The target was CcmA, the cytochrome c biogenesis heme-transporting ATPase from Burkholderiaceae, and the sequence used may be one domain of it.

Target sequence: MIAVNLLNSFYYLVTLILNDAAMLNTLCLQSVSCIRGGKTLFSNLNLKIKSGTILRISGDNGSGKSSLLRILCGLLAPQSGEVIWGDQAINKDRDQFHSELIYLGHIPALKADFTALENLISLALLGGQVITAKEALQALTTAGLADQAHRVVRTLSQGQKQRIALARLRLPQPKPLWILDEPFNALDQKSNQLLQSLLVEHVQHDGIVALSSHQTLSMYDDPQVVRLEL

The starting design was an 80-residue minibinder with three helices.

Starting sequence: LRRHMRGEPSSLEDAYARMAGIARDALRTVRTSSAYRARYRRGSPEERRERRRKKARANRVLRAMLEAVERRLAEERRKQ

In silico complex, binder last:
Amino acid sequence: MIAVNLLNSFYYLVTLILNDAAMLNTLCLQSVSCIRGGKTLFSNLNLKIKSGTILRISGDNGSGKSSLLRILCGLLAPQSGEVIWGDQAINKDRDQFHSELIYLGHIPALKADFTALENLISLALLGGQVITAKEALQALTTAGLADQAHRVVRTLSQGQKQRIALARLRLPQPKPLWILDEPFNALDQKSNQLLQSLLVEHVQHDGIVALSSHQTLSMYDDPQVVRLEL
Amino acid sequence: LRRHMRGEPSSLEDAYARMAGIARDALRTVRTSSAYRARYRRGSPEERRERRRKKARANRVLRAMLEAVERRLAEERRKQ
């Protein structure tokens, strides 16, 4: 069909123009292997994802999904191989790489004695972002947590705690690379849909998302989502 | 950009509409690129000038492509 060929050729040409002008980010794995507890979880893994992509990592529990996400964000050294962000191996300038990503593990790292607001400001600061209380409150409000902003986290539900950690994705000047371990865990249907929309919007603005989830999600039908089976 | 590639286009009009969306997305990318921002101060003065020149050229080419596609889209809609 002429319309299909025209569209495909146009898409390809646009991506070449953007690549030539170095407008896109790329995250690569080159021959990456991971061994945990004497067991090889995966070996010789090659992967290249570009701006505008959501990488869905699939596999059984114990297949190495969390380990792969930690390797991608530089928290776990691979047994062999390299992680490359843009034109550099991440080990060449780890502070620069860390400044361009957000990693959210599957258990929120919240301080139980701090308020939701204090936690969000602290998480942002640990990631190299200094934000005002007003900016933090706005992010919590957009996450549906306006009424909980000044409550101590120990008093909040697991779903509310998860949404505090995820509110970091709503801060101004979002980082391009989001690496999210089971980010839909403990979310109700409304919060789940809002997160799916946020991830799709992020990659529509040239972000990159790498995530794991055991759930069937409607966003998997989006052409920006690609799957890696472990 | 990929958001416009879901499914086969139903018509030439649909194809041109998606191409316009791709071009608009790409122009936004040139304007807001985090990859460009991370690098624009790096390197020699010659390397920085080349980087700026490539950005300007990408912007000009993508605008021309969008204008051409919008012209074709308008023509297809008039056939209706």

The site ran along the target's largely hydrophobic N-terminal helical segment, through the loop containing Met23, to a patch around Pro176 and Asp206. The binder's N-terminal loop and helices 1 and 3 lay against the helical segment, while the end of helix 1 and the start of helix 2 met the loop and patch. All structures and binding changes reported here were computed, and none was measured experimentally. Each mutant was compared with the parent sequence, meaning the best binder up to that point.

## Mutant 1: S34P + A58T

S34P + A58T was predicted to diminish binding sharply. Binder Ser34, at the start of helix 2, had hydrogen-bonded to target Asn25 and packed against Pro176, whereas proline made no stable contact. In helix 3, Thr58 rested on target Ile17, which alanine had only grazed. The binder shifted and lost contacts from its N-terminal loop. Proline's lack of hydrogen-bond donors may have contributed.

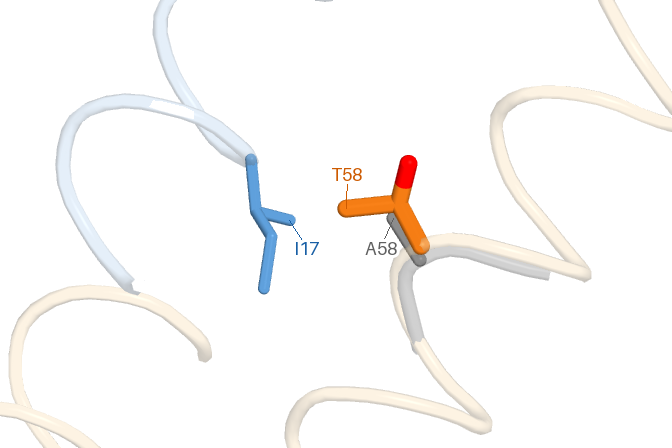
A58T beside target Ile17, with the old binder overlaid on the new pose, the old side chain in gray, the new one in orange and target residues in blue. Each close-up shows one of several predicted models, with close polar atoms joined by dashes; the text counts only contacts that most of the models share.

## Mutant 2: R28L + Y36R

This pair was predicted to be strongly deleterious. Arg28, in binder helix 1, had hydrogen-bonded to the backbone of target Gln204 and lain against His205; leucine kept neither interaction. In helix 2, Arg36 met target Pro176 instead of covering Met23 as tyrosine had. New hydrogen bonds elsewhere apparently did not compensate.

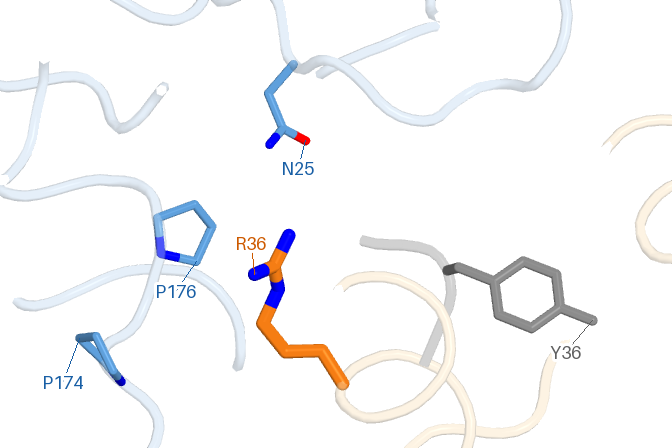
Y36R with target Asn25, Pro174 and Pro176, the old binder overlaid on the new pose.

## Mutant 3: Y36F + K54L

Predicted binding was diminished by Y36F + K54L. Binder Phe36 still contacted target Met23, and Leu54 in helix 3 still contacted target Ala21, so local packing did not explain the result. The substitutions removed a hydroxyl and a charge, and the more distant hydrogen bond from binder Arg28 to target Gln204 disappeared.

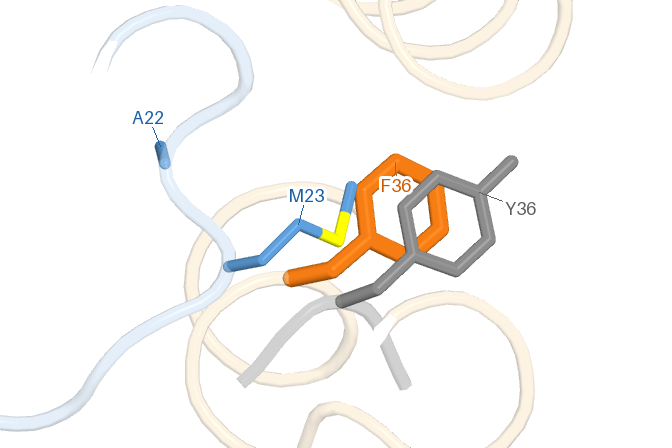
Y36F beside target Ala22 and Met23.

## Mutant 4: R6D + I22Y

R6D + I22Y was predicted to be deleterious. Asp6, in the binder's N-terminal loop, lost the contact arginine had made with target Pro223. Ile22 in helix 1 had nestled against target Phe10, Tyr11 and Val14; tyrosine gained a hydrogen bond to Thr15 but gave up Phe10. This hydrophobic surface may suit a compact aliphatic side chain better than a long ring with a polar tip.

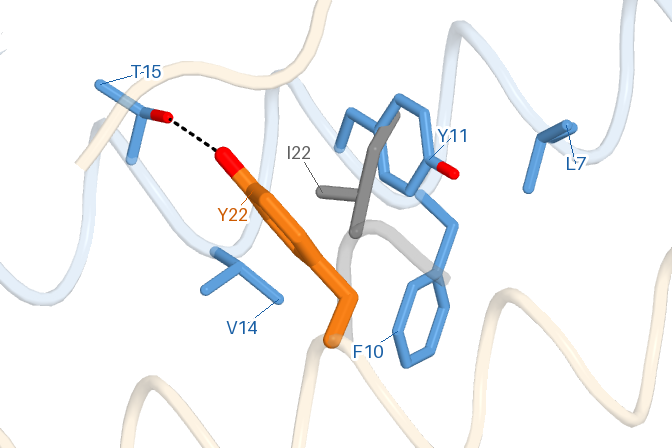
I22Y among target Leu7, Phe10, Tyr11, Val14 and Thr15.

## Mutant 5: V30I + A35N

The two substitutions were together predicted to diminish binding. Near the end of binder helix 1, Ile30 contacted target Leu18 rather than Met23. In helix 2, Asn35 lay against target Pro174 rather than Leu24, and its amide found no hydrogen-bond partner on the target. Binder Ser33 also lost its bond to the Met23 backbone, suggesting a looser hold on that target loop.

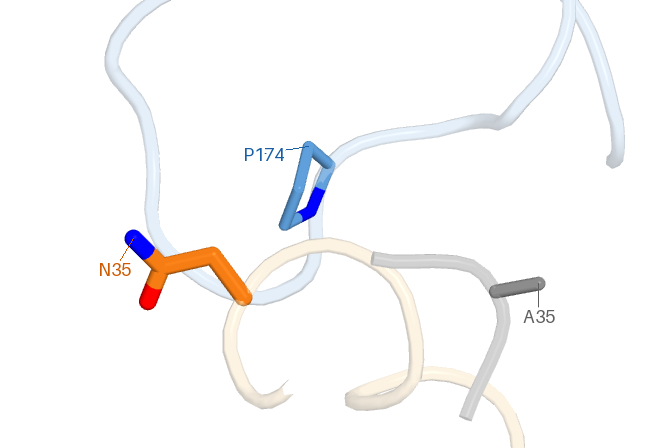
A35N beside target Pro174, with the old binder overlaid on the new pose.

## Mutant 6: R3N + R28D

R3N + R28D was predicted to have a deleterious effect. Asn3, in the binder's N-terminal loop, only brushed target Gln204, which arginine had packed against. Asp28 lost the contacts with target Gln204 and His205, and neighboring Thr29 lost its hydrogen bond to target Asp206. Shorter reach, or a new negative charge near Asp206, could have been responsible.

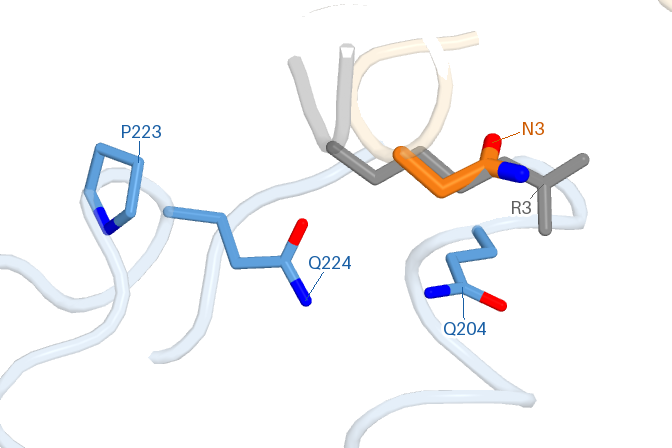
R3N with target Gln204, Pro223 and Gln224.

## Mutant 7: V30L + A58V

A large reduction in binding was predicted for V30L + A58V. Binder Leu30 retained the contact with target Met23, and Val58 settled against target Ile17 more fully than alanine had. However, binder Arg28 lost its hydrogen bond to target Gln204, and Thr29 packed less well against target Asp206. Added bulk on helices 1 and 3 may have disturbed how they sat on the target.

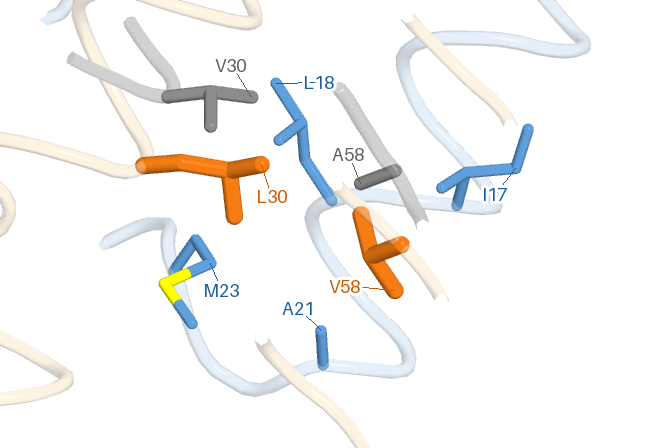
V30L + A58V with target Ile17, Leu18, Ala21 and Met23.

## Mutant 8: T29F + V30F

T29F + V30F was predicted to diminish binding greatly. Both rings extended the packing of binder helix 1, with Phe29 adding target Leu24 and Phe30 adding target Leu18. Phenylalanine could not, however, replace the hydrogen bond from Thr29 to target Asp206. Placing a nonpolar ring against that carboxylate was a plausible cost, as was crowding at position 30, where every larger residue tried had appeared in a poorer mutant.

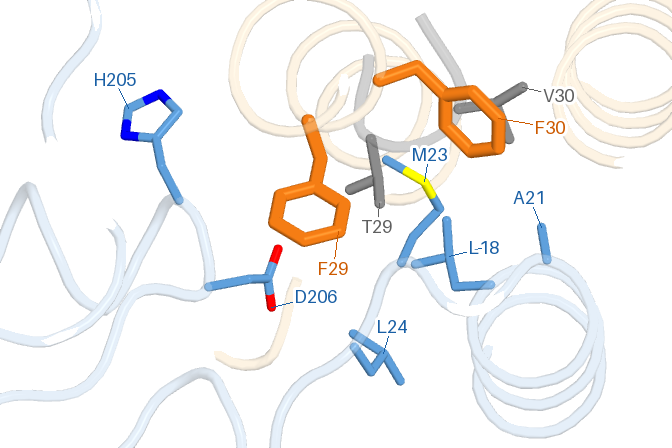
T29F + V30F with target Leu18, Ala21, Met23, Leu24, His205 and Asp206.

## Mutant 9: L1S + Y36N

This mutant was predicted to be highly deleterious. Binder Leu1 had covered target Tyr11, Val14 and Leu18, whereas the small, polar serine made only glancing contacts. Asn36 still reached target Met23, but binder Val30 and Ser33 no longer packed against it. Both substitutions probably left hydrophobic target surface less well buried.

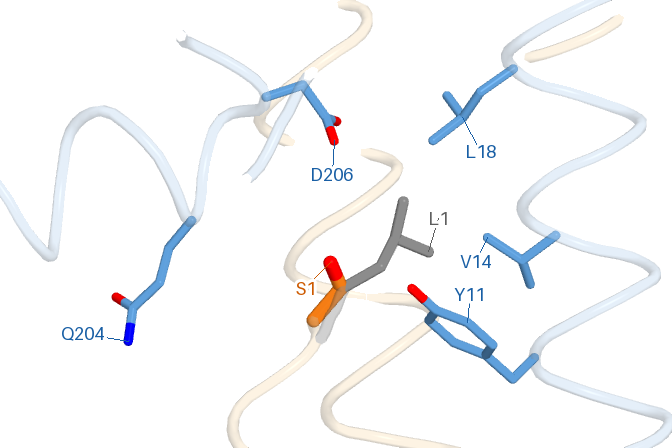
L1S with target Tyr11, Val14, Leu18, Gln204 and Asp206.

## Mutant 10: S34V + R42Q

S34V + R42Q was predicted to boost binding and became the parent sequence. Binder Val34 gave up serine's hydrogen bond to target Asn25, but packed against Pro174, Pro176 and His202 and formed a backbone-to-backbone hydrogen bond with His205. A branched, nonpolar side chain seemed well matched to these rings. In the loop after helix 2, Gln42 hydrogen-bonded to target Gln96, which arginine had scarcely reached. Binder Thr32 also gained a contact with target His205. Either substitution could have contributed.

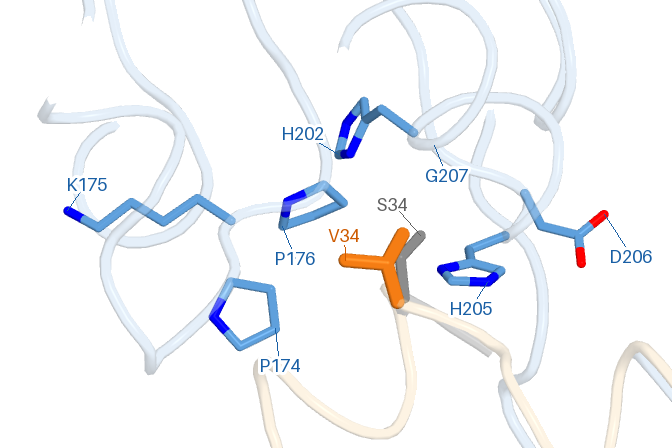
S34V with target Pro174, Pro176, His202, His205 and their neighbors, the old binder overlaid on the new pose.

## Mutant 11: M19R + A26G

M19R + A26G, both in binder helix 1, was predicted to diminish binding severely. Met19 had lain among target Leu6, Leu7 and Phe10, and Ala26 against target Leu18. The mutant could not be placed reliably on the target, so its contacts were uncertain. A charge in a hydrophobic patch and a helix-destabilizing glycine were both plausible causes.

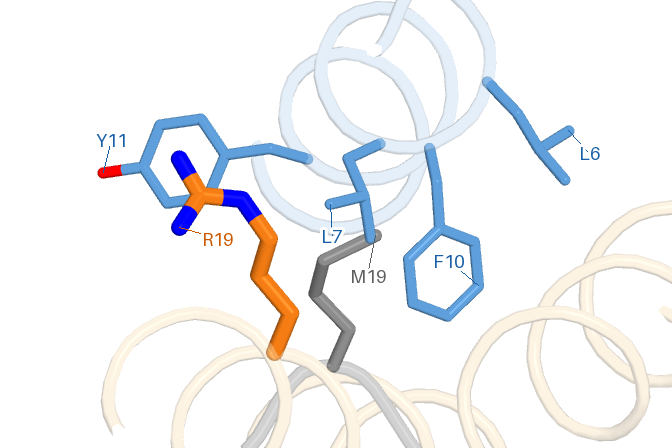
M19R with target Leu6, Leu7, Phe10 and Tyr11.

## Mutant 12: R28Q + R39Y

The combination was predicted to be strongly deleterious. Binder Arg28 had no stable target contact in this parent sequence, and glutamine only skimmed target His205. Arg39 in helix 2 had formed a salt bridge with target Glu100, which the uncharged tyrosine exchanged for packing against Ala22. Loss of that charge pair may have mattered, along with the contacts lost by binder Thr29, Thr32 and Ser33.

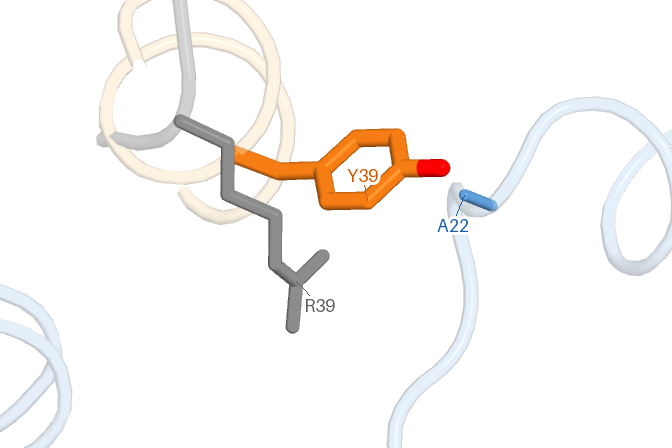
R39Y beside target Ala22, with the old binder overlaid on the new pose.

## Mutant 13: A35Q + R57Y

A35Q + R57Y was predicted to be beneficial, and both substitutions were carried into the new parent sequence. Binder Ala35 had contacted only target Leu24. Glutamine packed against Met23, Leu24, Asn25 and Pro176, and hydrogen-bonded to Asn25, Ser51 and the Asp206 backbone. Its extra methylene may have let it reach partners that asparagine had missed in mutant 5. In helix 3, Tyr57 lost arginine's salt bridge to target Asp20 and made no lasting contact. Gln35 was therefore the likelier source of the gain, although it was not tested alone.

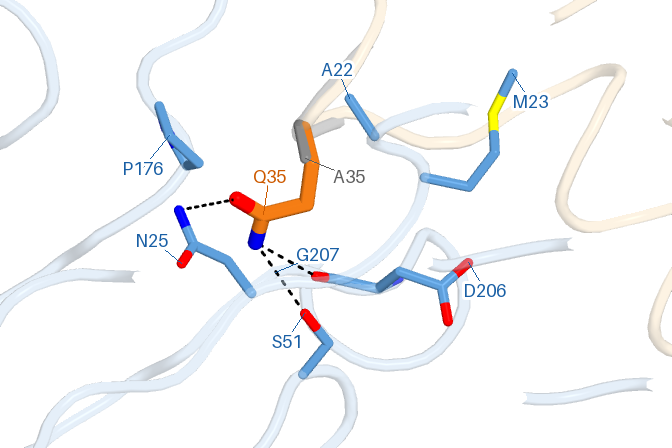
A35Q with target Met23, Asn25, Ser51, Pro176, Asp206 and their neighbors.

## Mutant 14: A38M + V61I

A steep fall in predicted binding followed A38M + V61I. In binder helix 2, Ala38 had rested on target Pro176, whereas the longer methionine lay against Ser99 and Glu100. Binder Val34 lost its contacts with target Pro174 and His202, suggesting that the helix had been displaced. Ile61 in helix 3 remained at the margin of target Ile17, as valine had been.

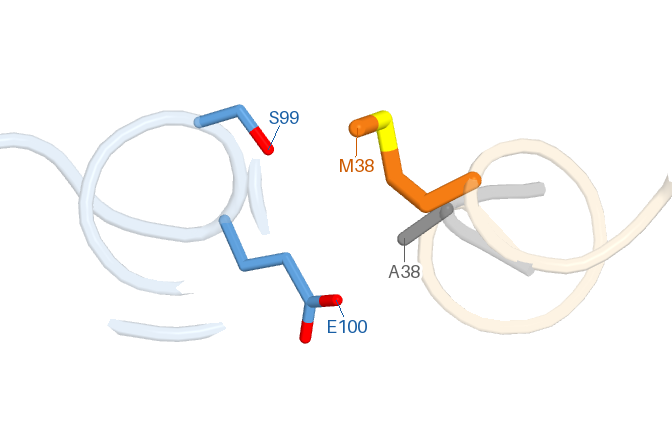
A38M beside target Ser99 and Glu100, with the old binder overlaid on the new pose.

## Mutant 15: Y36L + K55L

Y36L + K55L was predicted to diminish binding substantially. Binder Tyr36 and Lys55, from helices 2 and 3, had both packed against target Met23. Neither leucine did, and binder Ser33 lost its hydrogen bond to the Met23 backbone. Hydrophobicity alone seemed insufficient here, perhaps because leucine lacked the reach of the original side chains.

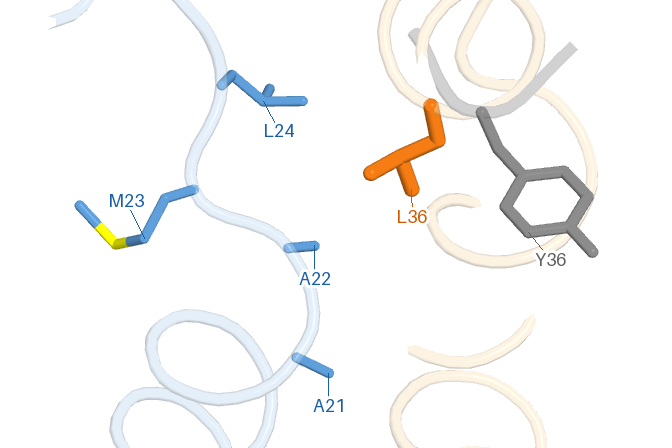
Y36L with target Ala21, Ala22, Met23 and Leu24.

## Mutant 16: M5L + T32G

This pair was predicted to be deleterious. Leu5, in the binder's N-terminal loop, kept methionine's contacts with target Leu7 and Tyr11 but not Asn8. At the end of helix 1, Gly32 lost most of threonine's packing against target His205. These small losses, possibly with added backbone flexibility from glycine, could account for the result.

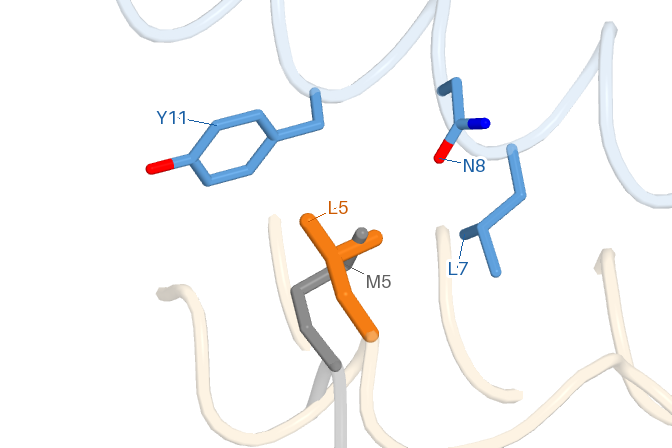
M5L with target Leu7, Asn8 and Tyr11.

## Mutant 17: L12F + V34A

L12F + V34A was predicted to diminish binding markedly. Phe12, in binder helix 1, extended leucine's contact with target Ala3 to Ile2 and Leu6. Ala34, however, retained only target Pro174, losing Pro176, His202 and the backbone bond to His205. Alanine was probably too small to seat helix 2, although a cost from Phe12 could not be excluded.

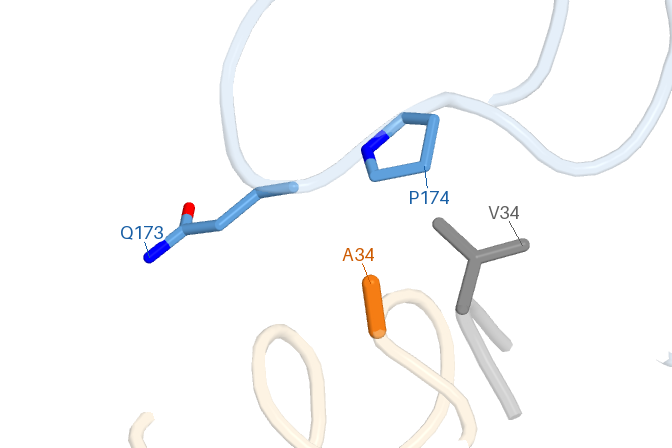
V34A beside target Gln173 and Pro174, with the old binder overlaid on the new pose.

## Mutant 18: V34P + Q35A

V34P + Q35A was predicted to be highly deleterious. Binder Pro34 still contacted target Pro176 and His202, but lost Pro174 and the backbone bond to His205, consistent with proline's missing amide hydrogen. Ala35 touched only target Met23 and made none of glutamine's hydrogen bonds. Both changes appeared to weaken the anchoring of helix 2.

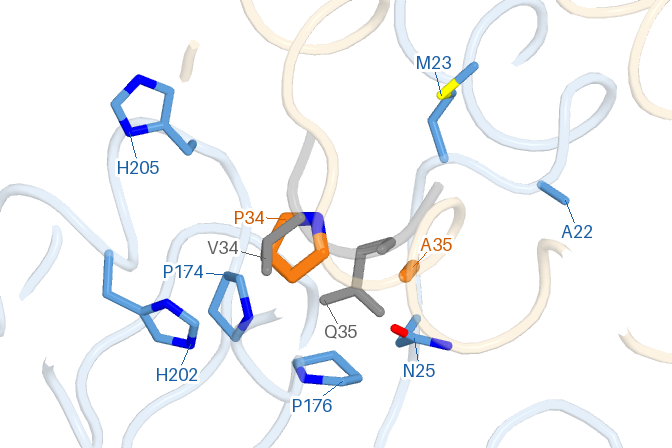
V34P + Q35A with target Ala22, Met23, Asn25, Pro174, Pro176, His202 and His205.

## Final design and preferences of the target

The best design was mutant 13, which carried S34V + A35Q + R42Q + R57Y. It was predicted to bind far better than the starting design, and its interface was modelled with confidence.

Final sequence: LRRHMRGEPSSLEDAYARMAGIARDALRTVRTSVQYRARYRQGSPEERRERRRKKAYANRVLRAMLEAVERRLAEERRKQ

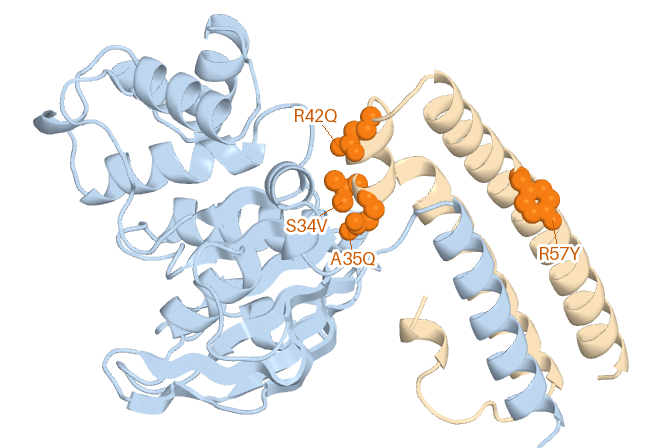
The whole final complex, with the target in pale blue, the binder in pale orange and side chains that differ from the start as orange spheres.

Because substitutions came in pairs, the preferences of single positions were inferred. Along the target's N-terminal helical segment, the predictions favored a continuous hydrophobic face, supplied by binder Met5, Pro9, Met19, Ile22 and Ala26, with the untested Leu62, Met65 and Val69 alongside. Around target Met23, they favored valine at binder position 30 and the long side chains of Tyr36 and Lys55.

At the patch around target Pro176 and Asp206, the predictions favored a branched, nonpolar residue with a free backbone amide at binder position 34, a glutamine able to reach several polar partners at 35, and a small residue at 38. Binder Thr29, Arg39 and Gln42 supplied polar links to target Asp206, Glu100 and Gln96, respectively.

The predictions disfavored mutants with charge at binder position 19, proline or alanine at 34, glycine at 26 or 32, added bulk at 22, 29, 30, 38 or 58, or a replacement for Arg28 or Tyr36. Extra hydrophobic contact was not enough when it came at the expense of the hydrogen bonds and close fit around the junction of helices 1 and 2.